# Editing a nanobody against a NifX-family protein

The target was a predicted Fe-Mo cluster-binding protein of the NifX family from Eubacteriales, possibly a single domain of it.

Target sequence: MDDGFKIAVASSDGVVINKHFGKSRVFRIYSVDEDERVHFEEVRHVTPVCEGGEHDEDRLDQNLQELSDCRYLLVARIGSEAYLRAEHYGIESYELPGLIDESIDRLIKFIKIQNLFTKKG

Starting nanobody: QVQLVESGGGLVQAGGSLRLSCAASGSDFIPKLMGWYRQAPGKQRELVAVINNDGEEVYADSVEGRSTISSDNAKNTVYLQLSSLKPEDTAVYYCNAFMSSPTRPPRLLDYWGQGTQVTVSS

A model of the two together, with the target as the first chain:
Amino acid sequence: MDDGFKIAVASSDGVVINKHFGKSRVFRIYSVDEDERVHFEEVRHVTPVCEGGEHDEDRLDQNLQELSDCRYLLVARIGSEAYLRAEHYGIESYELPGLIDESIDRLIKFIKIQNLFTKKG
Amino acid sequence: QVQLVESGGGLVQAGGSLRLSCAASGSDFIPKLMGWYRQAPGKQRELVAVINNDGEEVYADSVEGRSTISSDNAKNTVYLQLSSLKPEDTAVYYCNAFMSSPTRPPRLLDYWGQGTQVTVSS
Repeated sequence: MDDGFKIAVASSDGVVINKHFGKSRVFRIYSVDEDERVHFEEVRHVTPVCEGGEHDEDRLDQNLQELSDCRYLLVARIGSEAYLRAEHYGIESYELPGLIDESIDRLIKFIKIQNLFTKKG
Repeated sequence: QVQLVESGGGLVQAGGSLRLSCAASGSDFIPKLMGWYRQAPGKQRELVAVINNDGEEVYADSVEGRSTISSDNAKNTVYLQLSSLKPEDTAVYYCNAFMSSPTRPPRLLDYWGQGTQVTVSS
């Protein structure tokens, strides 16, 4: 890993990635350092995007701005509009339901292999 | 469900060559990274070669110059040509693929084949 980065995770229990982005009330923030070590940082609380018939676009932007320091977002589900809007904020989103530790490890493996190509090129 | 099926392994004398194939089947998932790993008895699985969607290739030092990875993206198939084989190359060779759905949002899936045995006799 060239730099440290943060991962936002949609989890209600801190064990599994189990929430749809738009229904999540919390995001758990992890950091990955240059040695590929993973650290839990904090829980961030939000008002869900998909509740109450409110203006969803304003809520979507508010929640993504709360996560804008994160390079990755791991969720059980995310809608196409939210996915594309997250990319505007520089957030790369993946649907990786399952154990948080295993899903983060999968993402790190993928990033590590991708980095082999930039190292060679 | 995506399945990765390896073929082309077998018994070969030192100095010989083999071509391994790995075909991905099952769904309309798109491979992002496909590659080969190997595991000798009592050793950890190690990377052999990997190829990305742009056709860029990375090789482990132990096989660089003696191997070529290539892909047929229309058939979701990756190949590994091994030459100048040595007894140290004896291992089970596994295909690995990171796959993504063609729709958005992407799902990142990590699949492994069942492996194909390569045995190099002296």

Residues are numbered sequentially along each chain, not by an antibody scheme. The site had two parts on the target: a helical face carrying R106, K109, F110, I113 and F117, and a strand containing Y94 and E95, beside I78 and Y83. The binder's CDR1 and CDR2 lay against the helical face, while CDR3 spanned both parts.

All structures and outcomes here were computed, and none was confirmed by experiment. Each step edited the parent sequence, meaning the best binder up to that point, and was compared with it.

## Step 1: F98L

The binder's F98, in CDR3, rested against target K109 and F110. With leucine there, the design ranked about level with the parent sequence and was set aside. L98 touched only target F110, suggesting that the ring's reach to K109 added little.

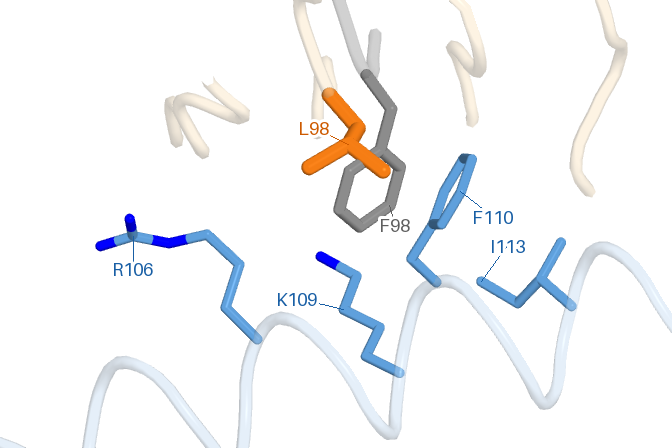
F98L near target K109 and F110, with the old side chain in gray, the new one in orange and target residues in blue. The close-ups each come from a single predicted structure, whose polar contacts are dashed; the description keeps to bonds found in a majority of the models.

## Step 2: K32L

In CDR1, K32 lay against target F110. Its replacement by leucine was predicted to stabilize the complex, and the edit was carried forward. L32 kept that contact, and binder L108 gained one with target L107. A nonpolar side chain probably suited the aromatic ring better than a charged one.

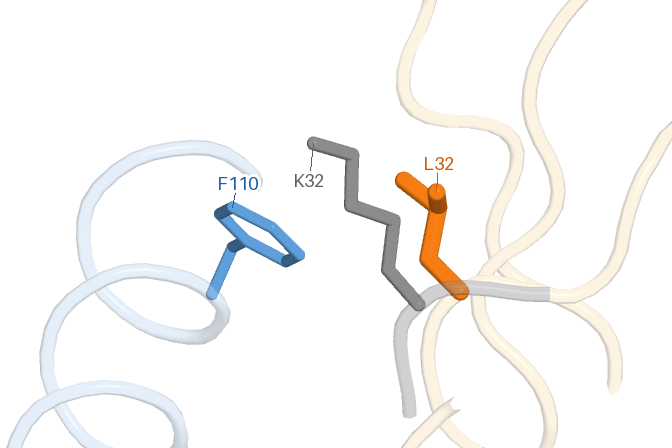
K32L beside target F110.

## Step 3: N52F/N96S/F98R/R107Y

N52 in CDR2 contacted target F117. In CDR3, F98 met target K109 and F110, while N96 and R107 only grazed target K109 and E95, respectively. The variant scored far below the parent sequence and was discarded. It had no reliable pose, so contacts could not explain the loss, although an arginine near target K109 might have been repelled.

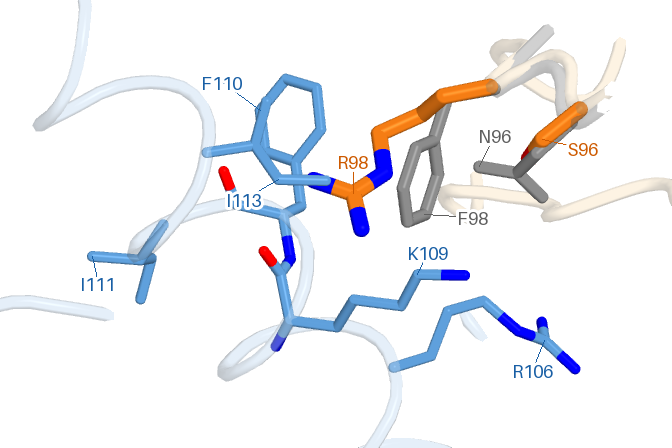
F98R and N96S, overlaid on the earlier pose, near target R106, K109 and F110.

## Step 4: N96R

Binder N96 lay at the margin of target K109. Arginine left predicted affinity essentially unchanged and was not kept. It brought a positive charge close to that lysine, which lost its salt bridge with binder D110. The bridge therefore seemed dispensable here.

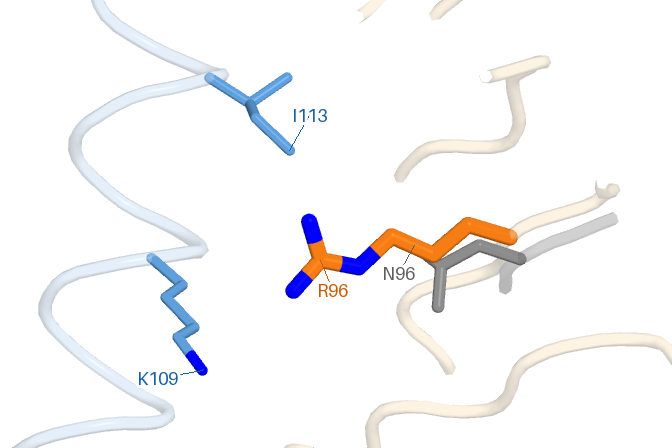
N96R near target K109 and I113.

## Step 5: L108K

L108 in CDR3 sat among target Y94, L107 and F110. The lysine variant ranked neither better nor worse, and the parent sequence stood. K108 only brushed target Y94 and L96, and binder D110 lost its contacts. However, binder L109 now met target Y94 and R106, and binder S101 formed a backbone hydrogen bond to target Y83. These gains may have offset the losses.

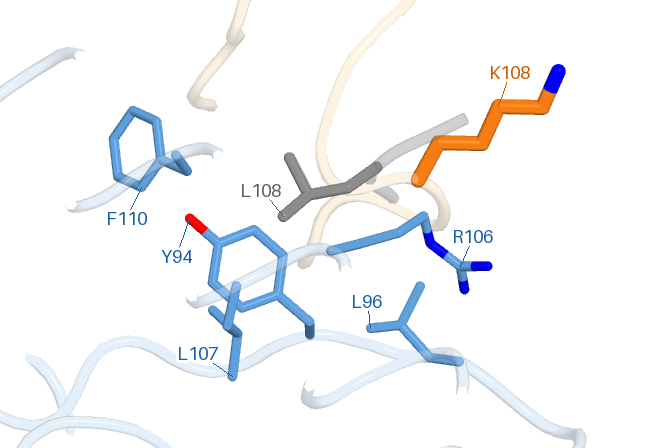
L108K among target Y94, L96, L107 and F110.

## Step 6: P105L

The CDR3 residue P105 touched target I78, Y83 and E95. Leucine scored about the same and was not adopted. It retained target I78 and Y83 but not E95, so proline did not appear essential at this position.

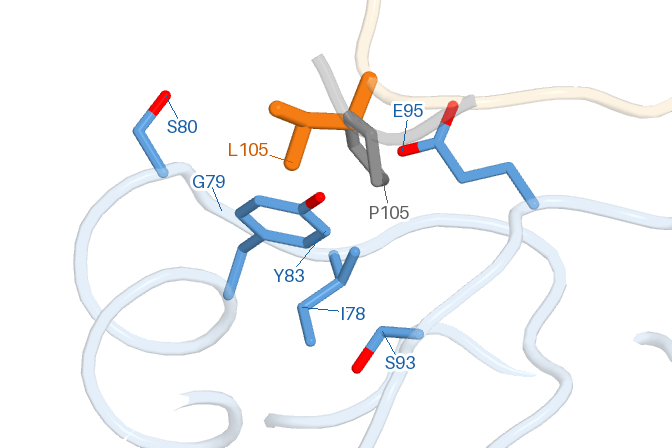
P105L near target I78, Y83 and E95.

## Step 7: L32R/L33D/F98L/P105R

Binder L32, L33 and F98 all bore on target F110, with L33 also reaching I113 and F117, and F98 reaching K109. Binder P105 met target I78, Y83 and E95. Predicted affinity decreased, and the set was dropped.

R32 and L98 still touched target F110. R105 formed a salt bridge with target E95 and a hydrogen bond to the I78 backbone, but approached the positive R77. D33 exchanged its nonpolar contacts for a hydrogen bond to target Q114. Placing charges on a hydrophobic face was a plausible cost, though not an isolated one.

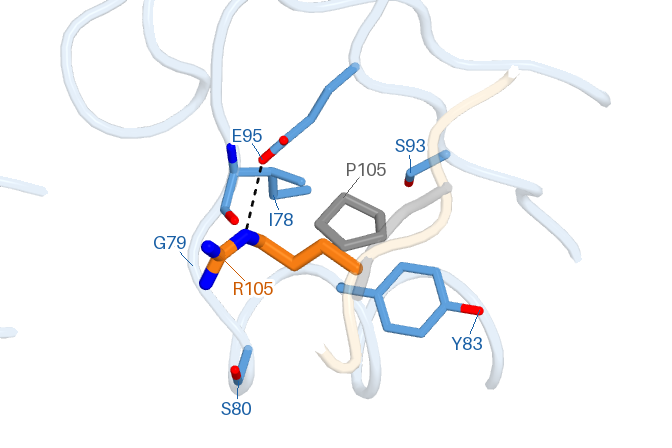
P105R near target I78, Y83 and E95.

## Step 8: L108I

Isoleucine replaced the binder leucine that contacted target Y94, L107 and F110. This design ranked worse, so leucine stayed. I108 kept target Y94 and F110 but lost L107, while binder D110 gained a salt bridge with target R106. The contacts did not explain the decline, since lysine had lost more without penalty. Branching close to the backbone may have suited the loop poorly.

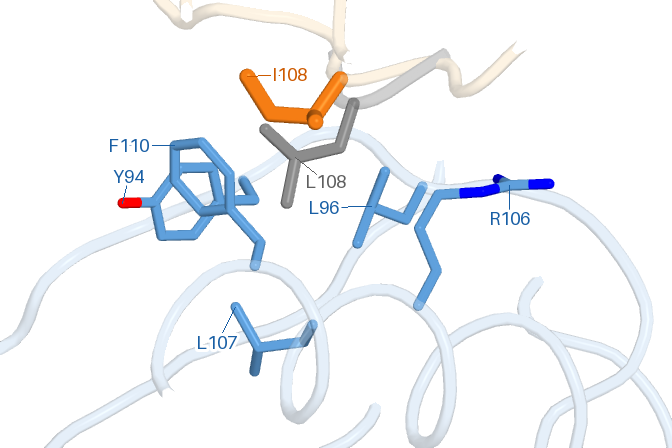
L108I among target Y94, L107 and F110.

## Step 9: P106A

P106 in CDR3 lay against target Y83 and Y94 and shared a backbone hydrogen bond with target E95. Alanine produced a large increase in predicted affinity and entered the parent sequence.

A106 kept the hydrogen bond and contacted target Y83 and E95. Binder R104 gained a salt bridge with target E95 and a contact with R77, and binder D110 formed a salt bridge with target R106. Meanwhile, binder P105 withdrew from target I78 and E95, and binder L108 from target L107. A small residue without proline's ring probably let the loop settle into better charge pairings.

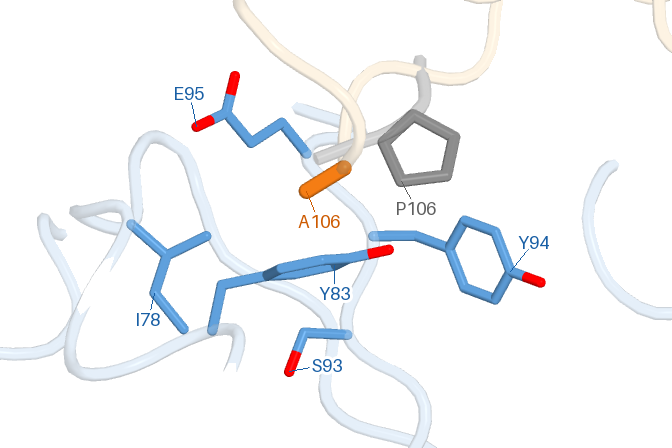
P106A beside target Y83, Y94 and E95.

## Step 10: D54K

D54 in CDR2 had no persistent contact with the target. Reversing its charge had no clear effect on predicted affinity, and the edit was not retained. K54 also stayed clear of the target, which likely explained the tolerance, although binder R104 gained a hydrogen bond to the backbone of target I78.

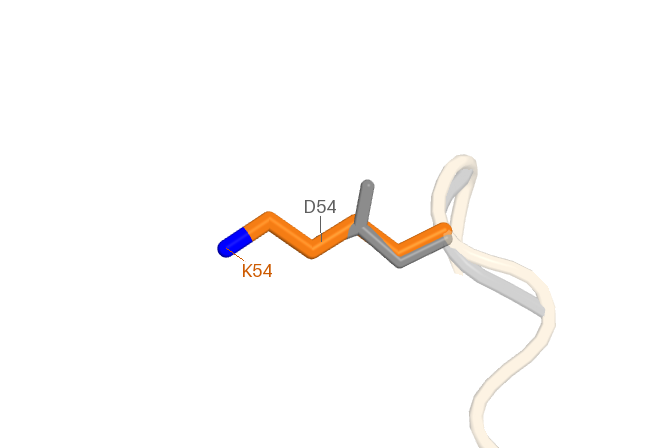
D54K, with no target residue close enough to be drawn.

## Step 11: P31I/E57T/A106P/D110E

P31 in CDR1 made no steady contact, and E57 in CDR2 skimmed target F117. Binder A106 met target Y83 and E95, while binder D110 paired with target R106 and K109. The combination was predicted to destabilize the complex greatly and was rejected.

I31 and T57 contributed little contact, and E110 retained a salt bridge only with target K109. With proline restored, binder P105 returned to target I78 and E95, and binder R104 left target R77. Given step 9, proline was the likeliest cause.

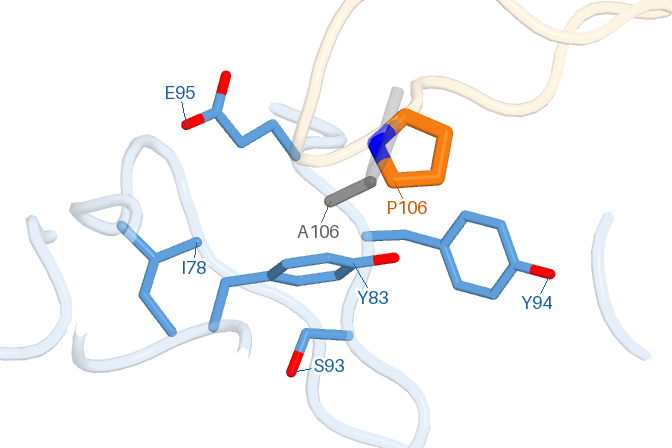
A106P beside target Y83, Y94 and E95.

## Step 12: E56R

E56 in CDR2 leaned on target F117. The arginine variant scored level with the parent sequence, which remained in place. R56 preserved the contact and added a hydrogen bond to that residue's backbone. Either long side chain could apparently lie against the ring, whatever its charge.

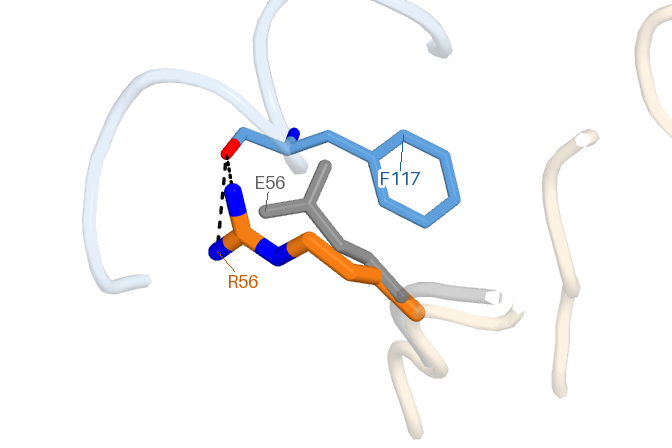
E56R beside target F117.

## Step 13: L32A/L33F/E57Q/L108Y

Binder L32 touched target F110, L33 covered F110, I113 and F117, and E57 grazed F117. Binder L108 met target Y94, L96 and F110. Together, the edits ranked far worse and were abandoned.

A32 lost its contact, Q57 remained marginal, and Y108 kept the same partners. F33 additionally reached target Q114, but binder V50 lost target I113. Shrinking one CDR1 leucine while enlarging its neighbor may have spoiled the fit, though no edit could be singled out.

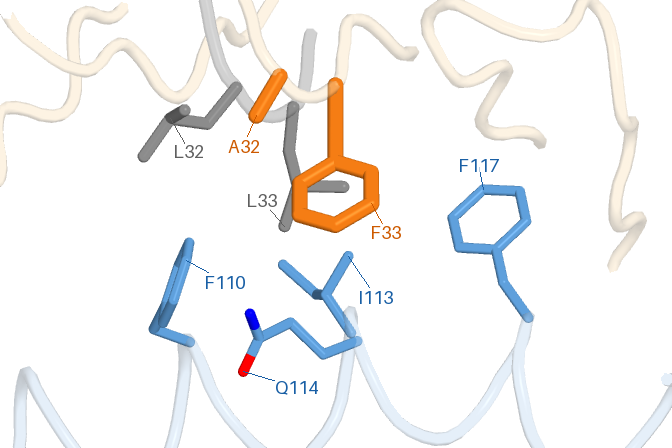
L33F and L32A against target F110, I113, Q114 and F117.

## Step 14: E56A/V58L/N96K/L108F

In CDR2, E56 and V58 contacted target F117, with V58 also on L116. Binder N96 was by now hydrogen-bonded to target K109, and binder L108 touched target Y94, L96 and F110. The variant scored below the parent sequence and was not kept.

A56 held its contact, L58 extended to target K120, and F108 extended to target R106. Target K109, however, lost both the hydrogen bond and its salt bridge with binder D110. Because step 4 had tolerated losing that bridge, the cause remained uncertain.

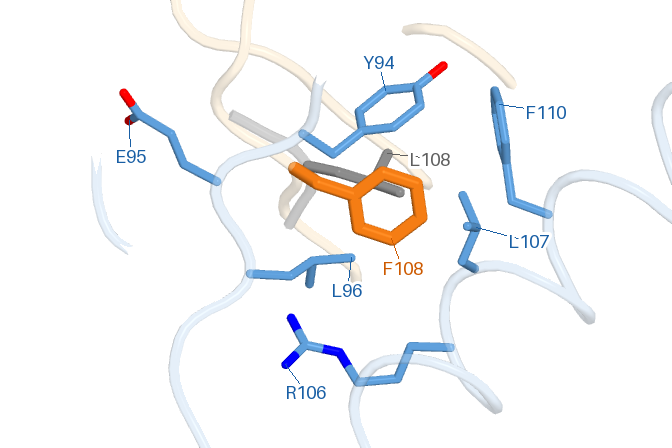
L108F among target Y94, L96, R106 and F110.

## Step 15: L32F/E57D/F98Y/A106M

Binder L32 and F98 shared target F110, with F98 also on K109. Binder E57 lightly touched target F117, and A106 adjoined target Y83 and E95. Predicted affinity decreased sharply, and none of these edits was carried forward.

F32 and D57 kept their partners, while Y98 traded target K109 for I113. M106 retained the backbone hydrogen bond but turned toward target Y94 and F110. Binder P105 and R104 shifted much as in step 11, suggesting that bulk at binder position 106 disturbed the loop, although the other edits may have contributed.

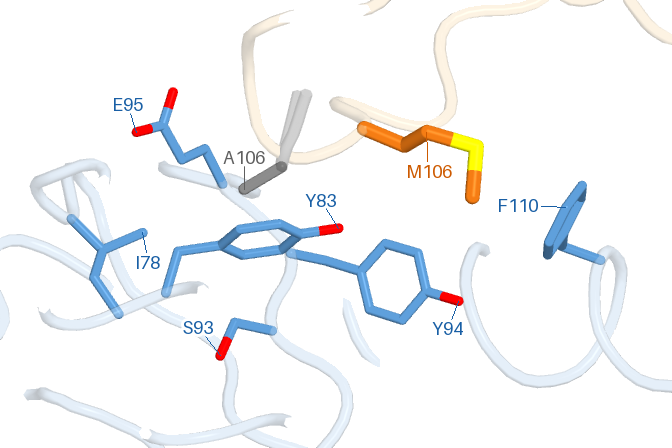
A106M near target Y83, Y94, E95 and F110.

## Step 16: M99T/S100T/P102V/D110E

M99, S100 and P102 in CDR3 had no lasting target contacts, whereas binder D110 formed salt bridges with target R106 and K109. The variant scored above the parent sequence and replaced it.

T99, T100 and V102 stayed off the target. E110 kept both bridges and lay against target K109, which lost its hydrogen bond with binder N96. Binder F98 gained target R106, and binder R104 hydrogen-bonded to the target I78 backbone. Glutamate's longer reach or a reshaped loop might have been responsible, but the two could not be separated.

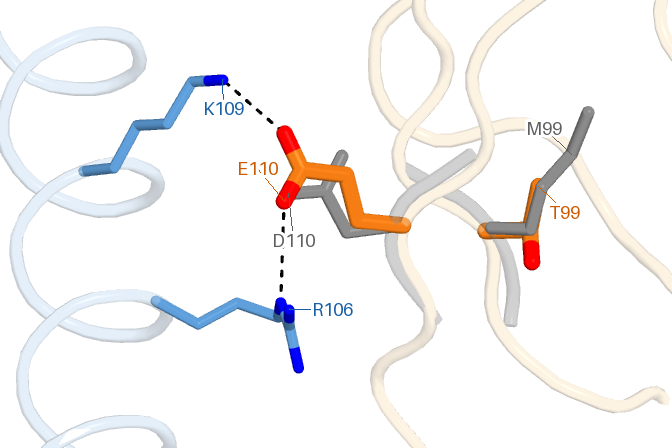
D110E and M99T, with target R106 and K109.

## Step 17: N52Q/E56W/R107S/L108E

Binder N52 and E56 flanked target F117, binder R107 formed a salt bridge with target E95, and binder L108 contacted target Y94, L96 and F110. This set ranked far worse and was discarded. No dependable pose emerged. Removing a charge partner and placing an acid among nonpolar residues were possible, but unconfirmed, causes.

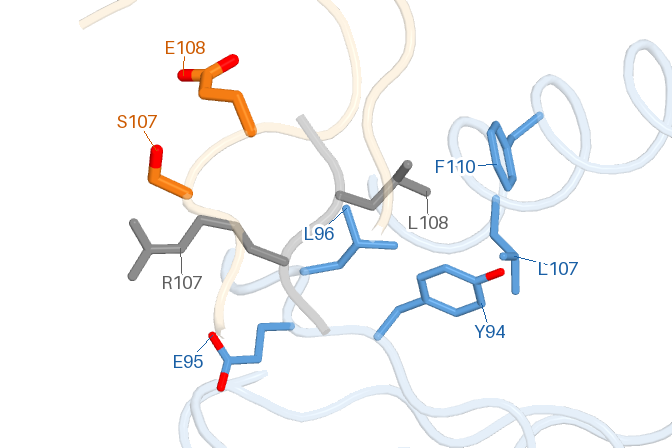
L108E and R107S, overlaid on the earlier pose, near target Y94, E95 and F110.

## The final design and what the predictions favor

The best design came from step 16 and carried K32L/M99T/S100T/P102V/P106A/D110E. It ranked far better than the starting nanobody, and its interface was predicted with confidence.

Final sequence: QVQLVESGGGLVQAGGSLRLSCAASGSDFIPLLMGWYRQAPGKQRELVAVINNDGEEVYADSVEGRSTISSDNAKNTVYLQLSSLKPEDTAVYYCNAFTTSVTRPARLLEYWGQGTQVTVSS

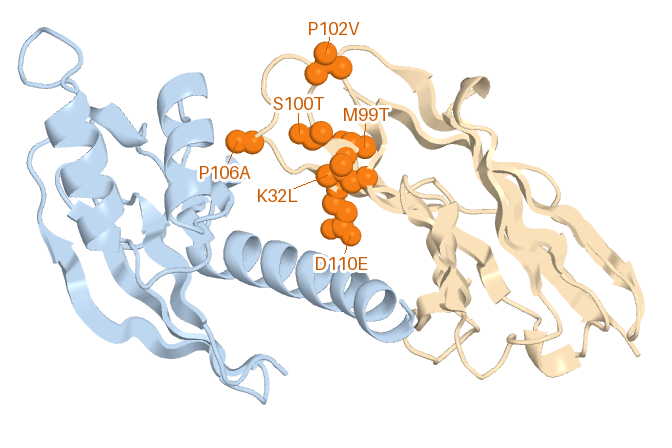
The final complex, with the target in pale blue, the binder in pale orange and side chains that differ from the start as orange spheres.

On the target's helical face, the predictions favored nonpolar cover for F110, I113 and F117, supplied by binder L32, L33, V50, V58 and F98. An acidic side chain at binder position 110 complemented target R106 and K109. Along the strand, the clearest preference was for alanine over proline at binder position 106, with its backbone bonded to target E95. Binder R104 and R107 paired with that glutamate, and binder L108 lay between the target's strand and helix. Binder positions 54, 56 and 105 tolerated the single edits tried.

The predictions argued against proline at binder position 106 and isoleucine at 108. Less certainly, because the evidence came from combined edits, they also disfavored a bulky residue at 106, an acid or aromatic ring at 108, and replacing the CDR1 leucines with charged or differently sized side chains.